Student: A loop tryptophan stands out at the binding site of this target, an RNA polymerase sigma-70 region 4 domain-containing protein from Actinomycetota.

The target sequence is: MAGELGPRVVVTRDERGWRAEIPELAAQRRAGSLYALDRRVRGLLGRGWVEYDFHTGDAALDRLVAGVRAARRAAQVAEERARGLTERVIALAPGLSVRDLGVMLEISHQRVHQLLRRRGQPGEGVNGAG

The starting minibinder is: NNNMEVLRELYRKQDAAKTKEEQKELLKEVKELIEKVEKTGKYIELAMAIEIFYGMFEKEYKAMQ

The two are predicted to dock like this:
Amino acid sequence: MAGELGPRVVVTRDERGWRAEIPELAAQRRAGSLYALDRRVRGLLGRGWVEYDFHTGDAALDRLVAGVRAARRAAQVAEERARGLTERVIALAPGLSVRDLGVMLEISHQRVHQLLRRRGQPGEGVNGAG
Amino acid sequence: NNNMEVLRELYRKQDAAKTKEEQKELLKEVKELIEKVEKTGKYIELAMAIEIFYGMFEKEYKAMQ
Repeated sequence: MAGELGPRVVVTRDERGWRAEIPELAAQRRAGSLYALDRRVRGLLGRGWVEYDFHTGDAALDRLVAGVRAARRAAQVAEERARGLTERVIALAPGLSVRDLGVMLEISHQRVHQLLRRRGQPGEGVNGAG
Repeated sequence: NNNMEVLRELYRKQDAAKTKEEQKELLKEVKELIEKVEKTGKYIELAMAIEIFYGMFEKEYKAMQ
């Protein structure tokens, strides 16, 4: 089982700045800016996706922000998937040129060339470059 | 925190669904997951991200008819 989802971080704004409450951890943090607050929250939770629940006082704004953040995370995972599928295409079509593969995959032929070189080096780290 | 892993697992399930029938059943499962996550009231961003996955998967499924 992939364990429990990451904790919700409830963010509010007041006259003194920003507050984050993390009910599942019985923790809270404060900062004068949201940027500084985020750094403090990540000190507790680590890197990656933090499930913020923003309460700025404008519900329409809060909903739009959630939408943008969700779209960015979905795009990140979709890009990870695209990189995996790209490697499968390259493996299935070794006779195509790097330029032809670039058109098929909608990436530069330089990027295709990099991927071909990495196929000969198992154990390379994650993170294709776009 | 591993909310991204929820989305990664959905893609792995999509890759494992080899037939159109399996894909149709997975689409139903994803829809139910969205509803379950939304019902918690706690994971607004995650629910929206799963909806985005659902939309892309449904589009791909319909395009292969």

Tutor: That is target W49. Every structure and binding outcome here is a computer prediction, with nothing measured. Each step edits the best binder so far, the parent sequence. Edited residues are always the binder's, and the partners they touch are the target's.

Student: What about N1→W, Y43→N and E45→M? N1 hydrogen-bonds to W49's backbone, Y43 to G6's, and E45 forms a salt bridge with R69.

Tutor: Computed binding goes down sharply, with no reliable pose. Losing those polar links may be responsible.

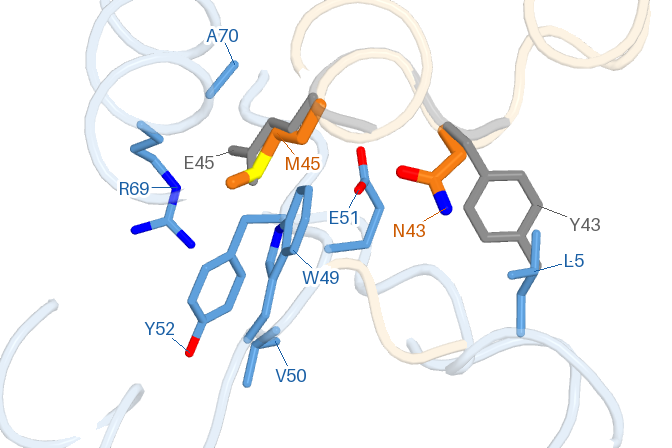
E45→M and Y43→N near target L5, W49, E51 and R69, with old side chains gray, new ones orange and target residues blue. The close-ups each come from a single predicted structure, whose polar contacts are dashed; the text goes by what most predictions agree on, which may be fewer bonds.

Student: And N1→V, N3→L and Y11→I? The asparagines bond to the backbones of W49 and G6, while Y11 lies against V77, A78 and R81.

Tutor: This scores below the parent sequence, and its placement is uncertain. Hydrocarbon side chains cannot replace amide hydrogen bonds, which may contribute.

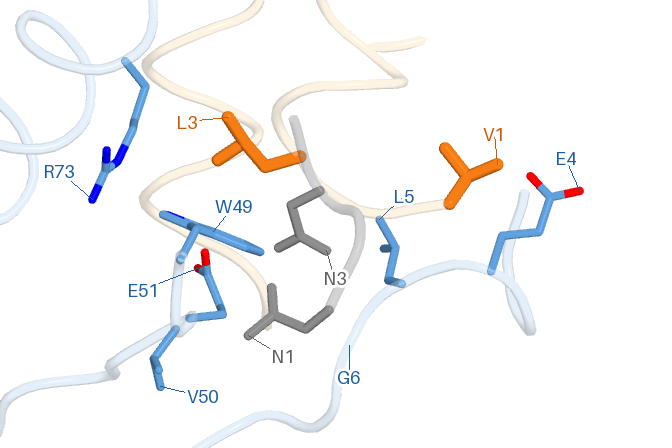
N3→L and N1→V near target G6, W49 and E51.

Student: Take N3→H, L7→R and I52→R. N3 and L7 touch W49, L7 also meets V77, and I52 covers A71 and A74.

Tutor: Together they are predicted to be very damaging. No trustworthy pose emerges; long, charged arginines probably suit these nonpolar patches poorly.

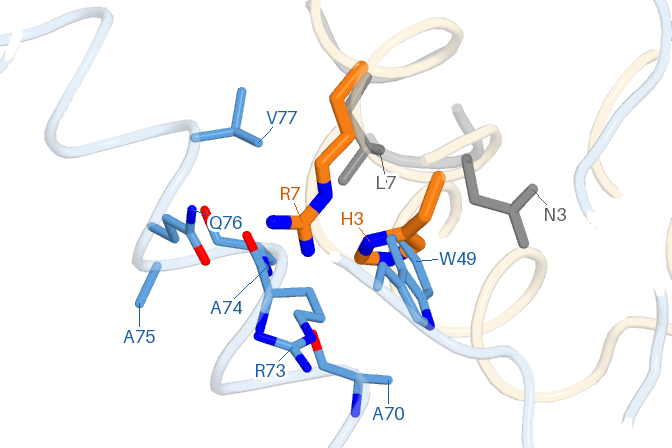
L7→R and N3→H near target W49, R73 and V77.

Student: How do K42→E, E45→A and L46→P fare? K42 touches target R8, and the backbones of E45 and L46 bond to E51.

Tutor: They score far below the parent sequence, without a dependable pose. Proline lacks a backbone NH, so it may disrupt the bonding to E51.

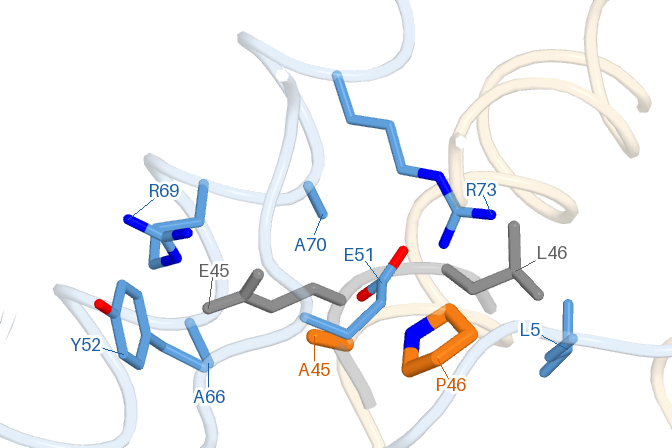
E45→A and L46→P near target L5, E51 and R69.

Student: What of V6→I and Q23→H? V6 grazes L5, and Q23 has no lasting contact.

Tutor: Computed binding goes up, so both are kept. I6 still only grazes L5, but binder K42 gains a backbone hydrogen bond to target R8, binder Y43 meets that arginine, and binder F53 reaches A74. The binder may settle differently, through either edit.

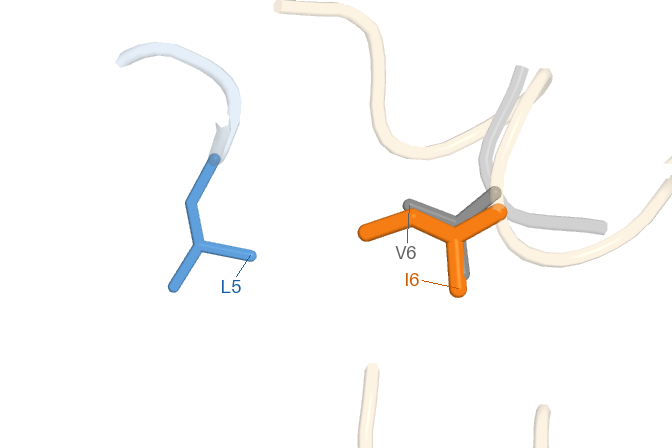
V6→I beside target L5.

Student: Then N1→Q, K42→I and M48→N? N1 now lacks a steady partner, K42 holds target R8, and M48 rests on R63, A66 and G67.

Tutor: The set is predicted to be highly damaging, leaving the pose unresolved. Short, polar asparagine may cover that helix less well than methionine.

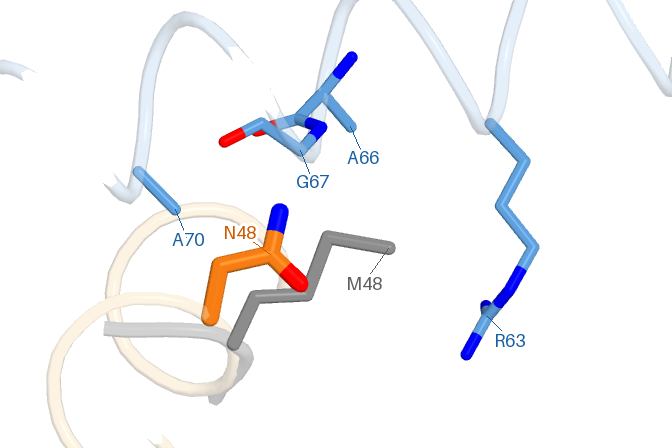
M48→N near target R63, A66 and G67.

Student: Consider R8→Y, K42→N and Y43→D. Binder R8 pairs with E80, K42 meets target R8, and Y43 touches L5 and E51.

Tutor: Computed binding goes far down, with no clear placement. Tyrosine cannot keep the salt bridge, and aspartate might repel E51.

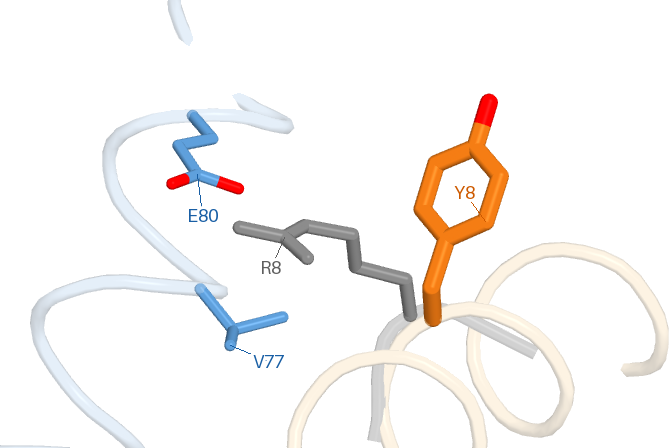
R8→Y near target V77 and E80.

Student: What about N1→D, K13→R and L33→Y? None of the old residues touches the target steadily.

Tutor: These are predicted to be advantageous and carry forward. D1 lies against G48 and W49, bonding to W49's backbone. Y33 and binder L10 meet target M1, which R13 brushes. The broader interface plausibly helps.

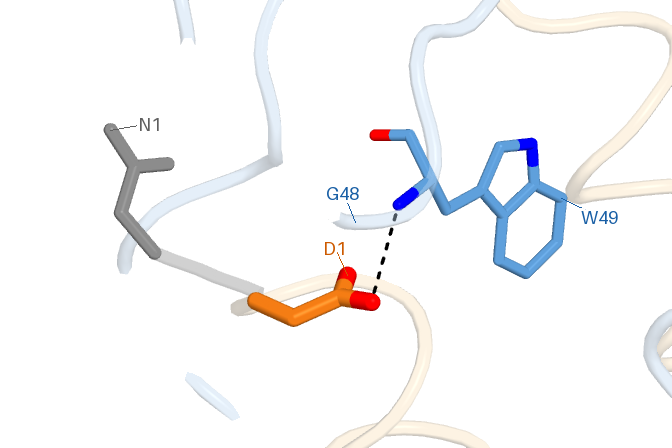
N1→D beside target G48 and W49.

Student: And M4→K, Y11→F and Y33→L? M4 nestles among W49, R73, Q76 and V77; Y11 touches V77 and R81; Y33 touches M1.

Tutor: This scores far below the parent sequence and cannot be placed reliably. A positive lysine beside R73 is one suspect.

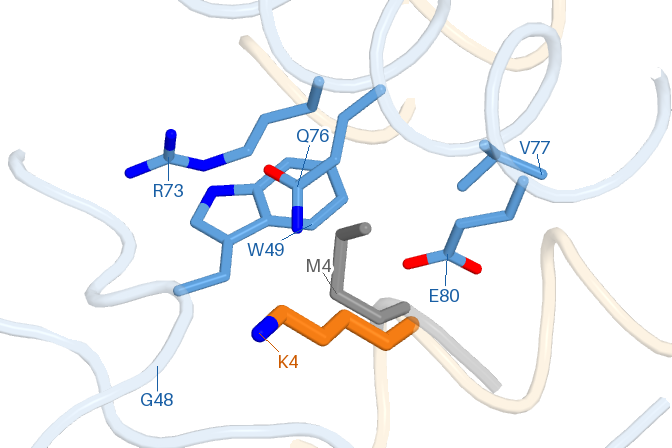
M4→K near target W49, R73, Q76 and V77.

Student: Suppose N3→V and Y43→H. Both old residues bond to G6's backbone, and Y43 also touches target L5, R8 and E51.

Tutor: Computed binding goes down steeply. V3 touches W49 and R73, and H43 bonds to E51, but neither holds G6, and binder L7 leaves W49. The new contacts apparently cannot compensate.

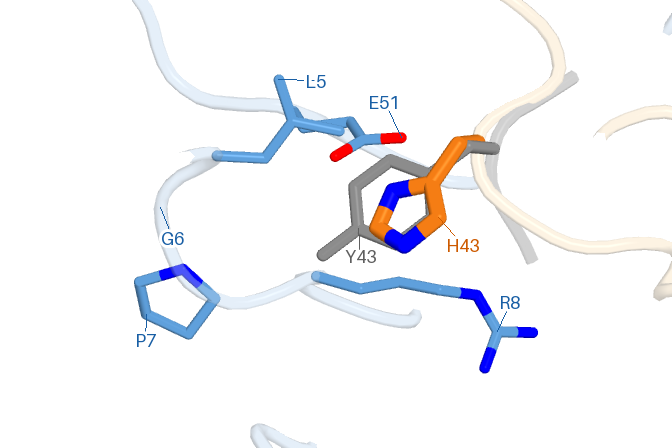
Y43→H near target L5, G6, R8 and E51.

Student: What happens with D1→N, N3→P and Y33→L? D1 bonds to W49, N3 bonds to G6, and Y33 rests on M1.

Tutor: They are predicted to be strongly damaging. P3 still touches W49, but those hydrogen bonds vanish, L33 only skims M1, and binder N2 loses E4 and L5. The binder's tip probably loosens.

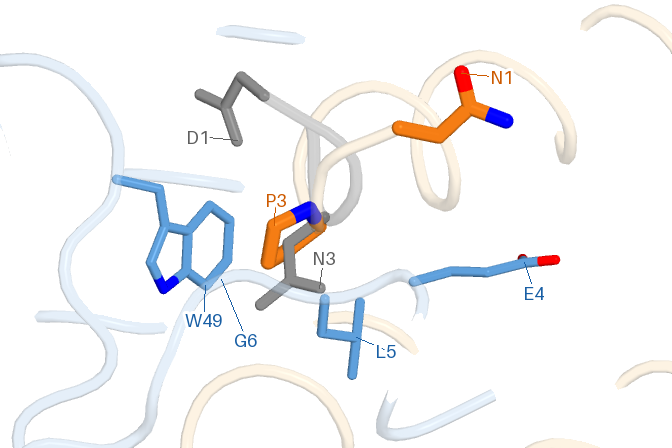
D1→N and N3→P near target E4, L5, G6 and W49.

Student: How about D1→S, M4→F and D15→G? D1 and M4 contact W49, and D15 pairs with R81.

Tutor: The variant scores far below the parent sequence, its pose uncertain. Glycine removes a charge and may weaken the helix, while rigid phenylalanine may fit poorly.

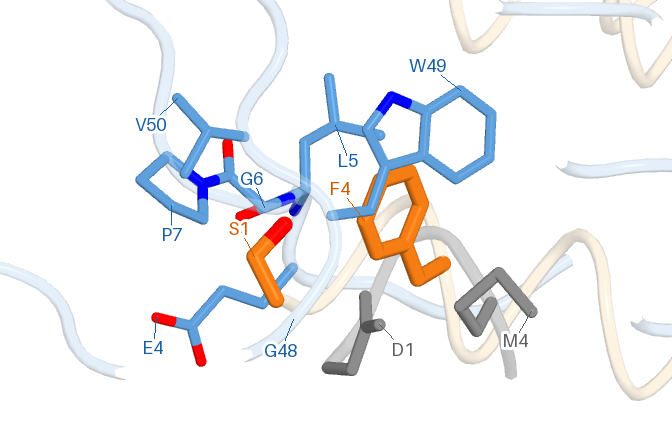
M4→F and D1→S near target L5, G48 and W49.

Student: And R8→N with K42→R? Their present partners include target E80 and target R8, respectively.

Tutor: Computed binding goes down heavily, and no convincing pose remains. Losing the E80 salt bridge is a plausible cause, though the bulkier arginine could also interfere.

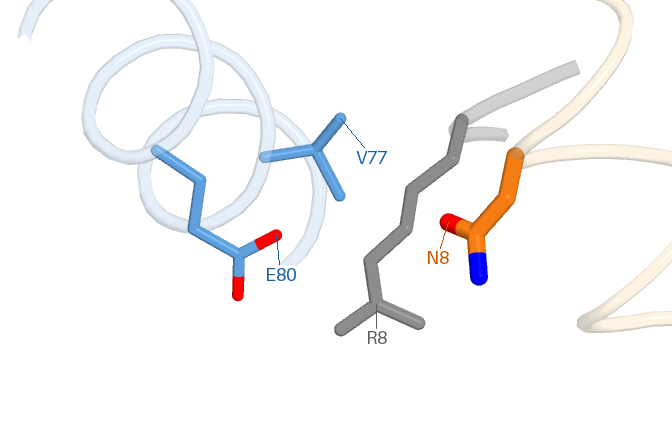
R8→N near target V77 and E80.

Student: What of E5→D, T40→S and M56→E, at positions without steady target contacts?

Tutor: This scores above the parent sequence and replaces it. The new residues have no steady partners either, so contacts do not explain the gain.

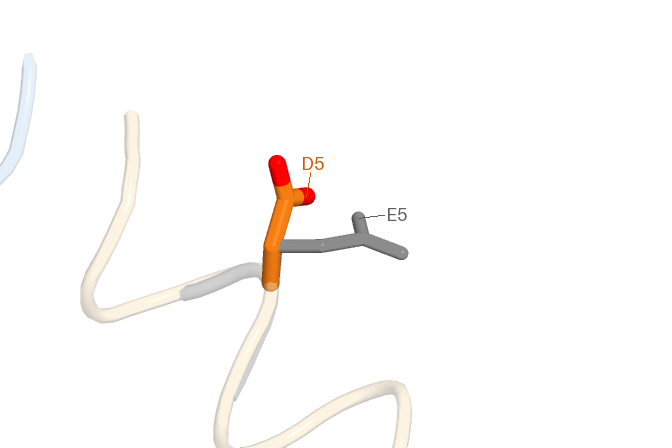
E5→D, with no target residue close enough to draw.

Student: Take N3→L, L10→Y and E45→K. N3 bonds to G6, L10 touches M1, and E45 pairs with R69 while sitting near negative E51.

Tutor: The combination is predicted to be severely damaging, with no reliable placement. Lysine might ease repulsion from E51, but would face positive R69.

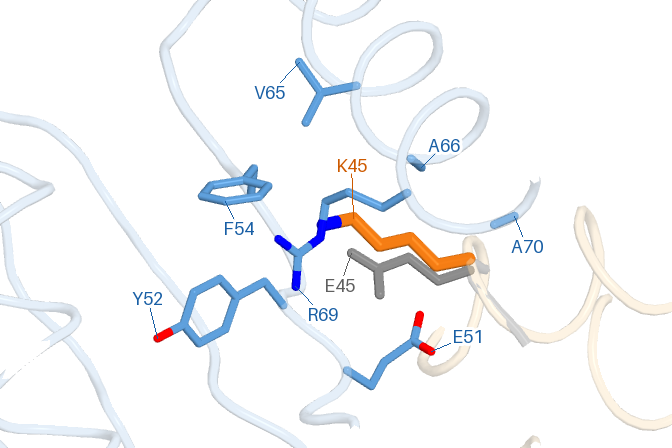
E45→K near target E51, A66 and R69.

Student: What about L7→I, R8→K and R13→K? L7 touches W49, R73 and V77, binder R8 pairs with E80, and R13 brushes M1.

Tutor: Computed binding goes down greatly. K8 keeps the salt bridge, K13 still brushes M1, and I7 loses only R73. Side-chain shape may matter, but the contacts hardly explain so large a fall.

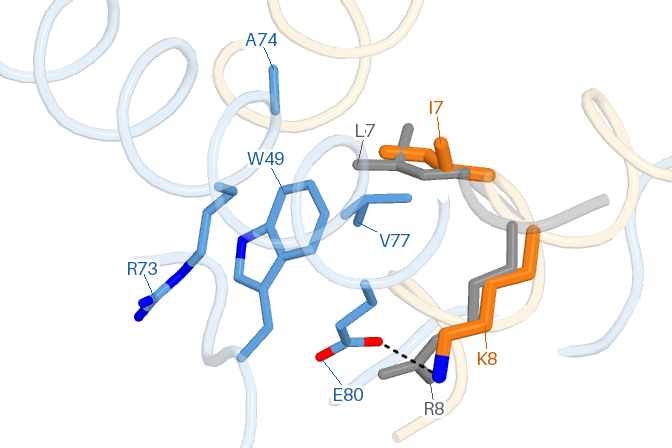
L7→I and R8→K near target W49, R73, V77 and E80.

Student: And R8→M with I52→A? Binder R8 meets E80, and I52 covers A71 and A74.

Tutor: The pair scores far below the parent sequence, with an unresolved pose. Methionine has no charge to offer E80, and alanine probably leaves a gap.

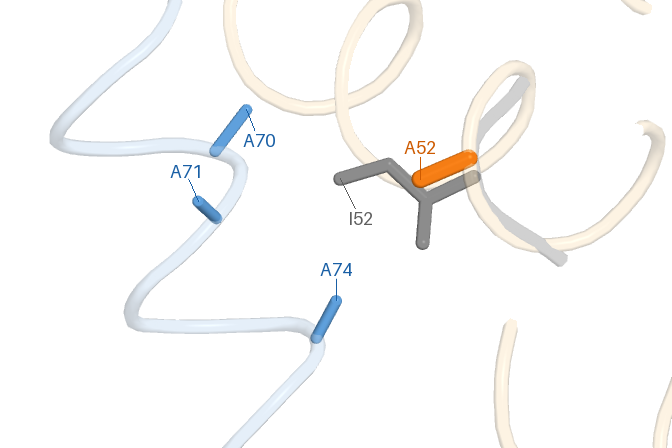
I52→A near target A70, A71 and A74.

Student: How do I6→L, I44→L and I50→K fare? I6 grazes L5, I44's backbone bonds to E51, and I50 has no steady partner.

Tutor: They are predicted to be very damaging, and no dependable pose appears. Lysine might disturb the binder's own packing, though nothing isolates it.

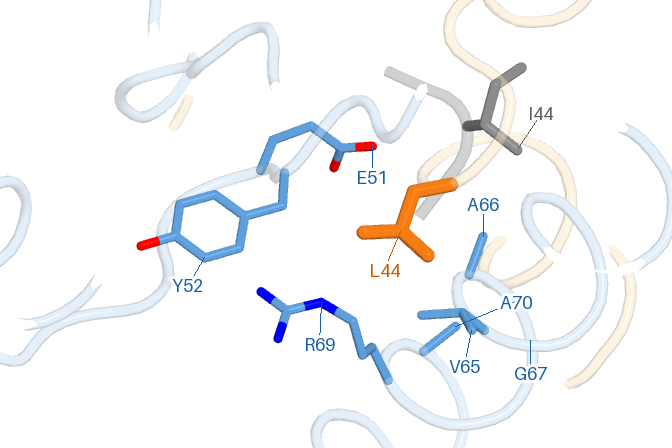
I44→L near target E51, Y52, A66 and R69.

Student: Which design is best overall?

Tutor: The one carrying N1→D, E5→D, V6→I, K13→R, Q23→H, L33→Y, T40→S and M56→E. It scores far above the start, with a confidently predicted interface: DNNMDILRELYRRQDAAKTKEEHKELLKEVKEYIEKVEKSGKYIELAMAIEIFYGEFEKEYKAMQ

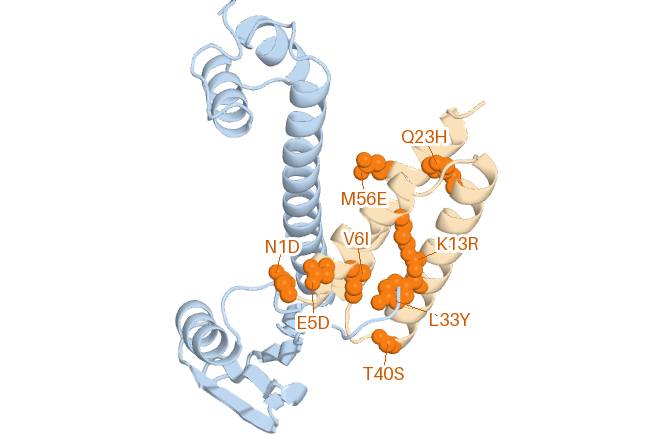
The final complex, target pale blue and binder pale orange, with side chains that differ from the start as orange spheres.

Student: So what does this target want from a binder?

Tutor: Since the edits come in groups, single-position preferences are inferences. The predictions favor nonpolar binder M4 and L7 against target W49 and V77, with binder Y11, M48, I52 and F53 along the target helix. They favor complementary charges: binder R8 with E80, D15 with R81, and E45 with R69.

They also favor hydrogen bonds from binder D1 to W49's backbone, from N3 and Y43 to G6's backbone, and from the backbone of binder positions 44 to 46 to E51. Aromatic Y33 extends the binder's reach to target M1.

They disfavor charges in the nonpolar patches, broken salt bridges and proline at hydrogen-bonding positions, and even conservative interface swaps can be costly. The predicted gains all come from editing positions with little or no previous target contact while leaving the central interface residues in place.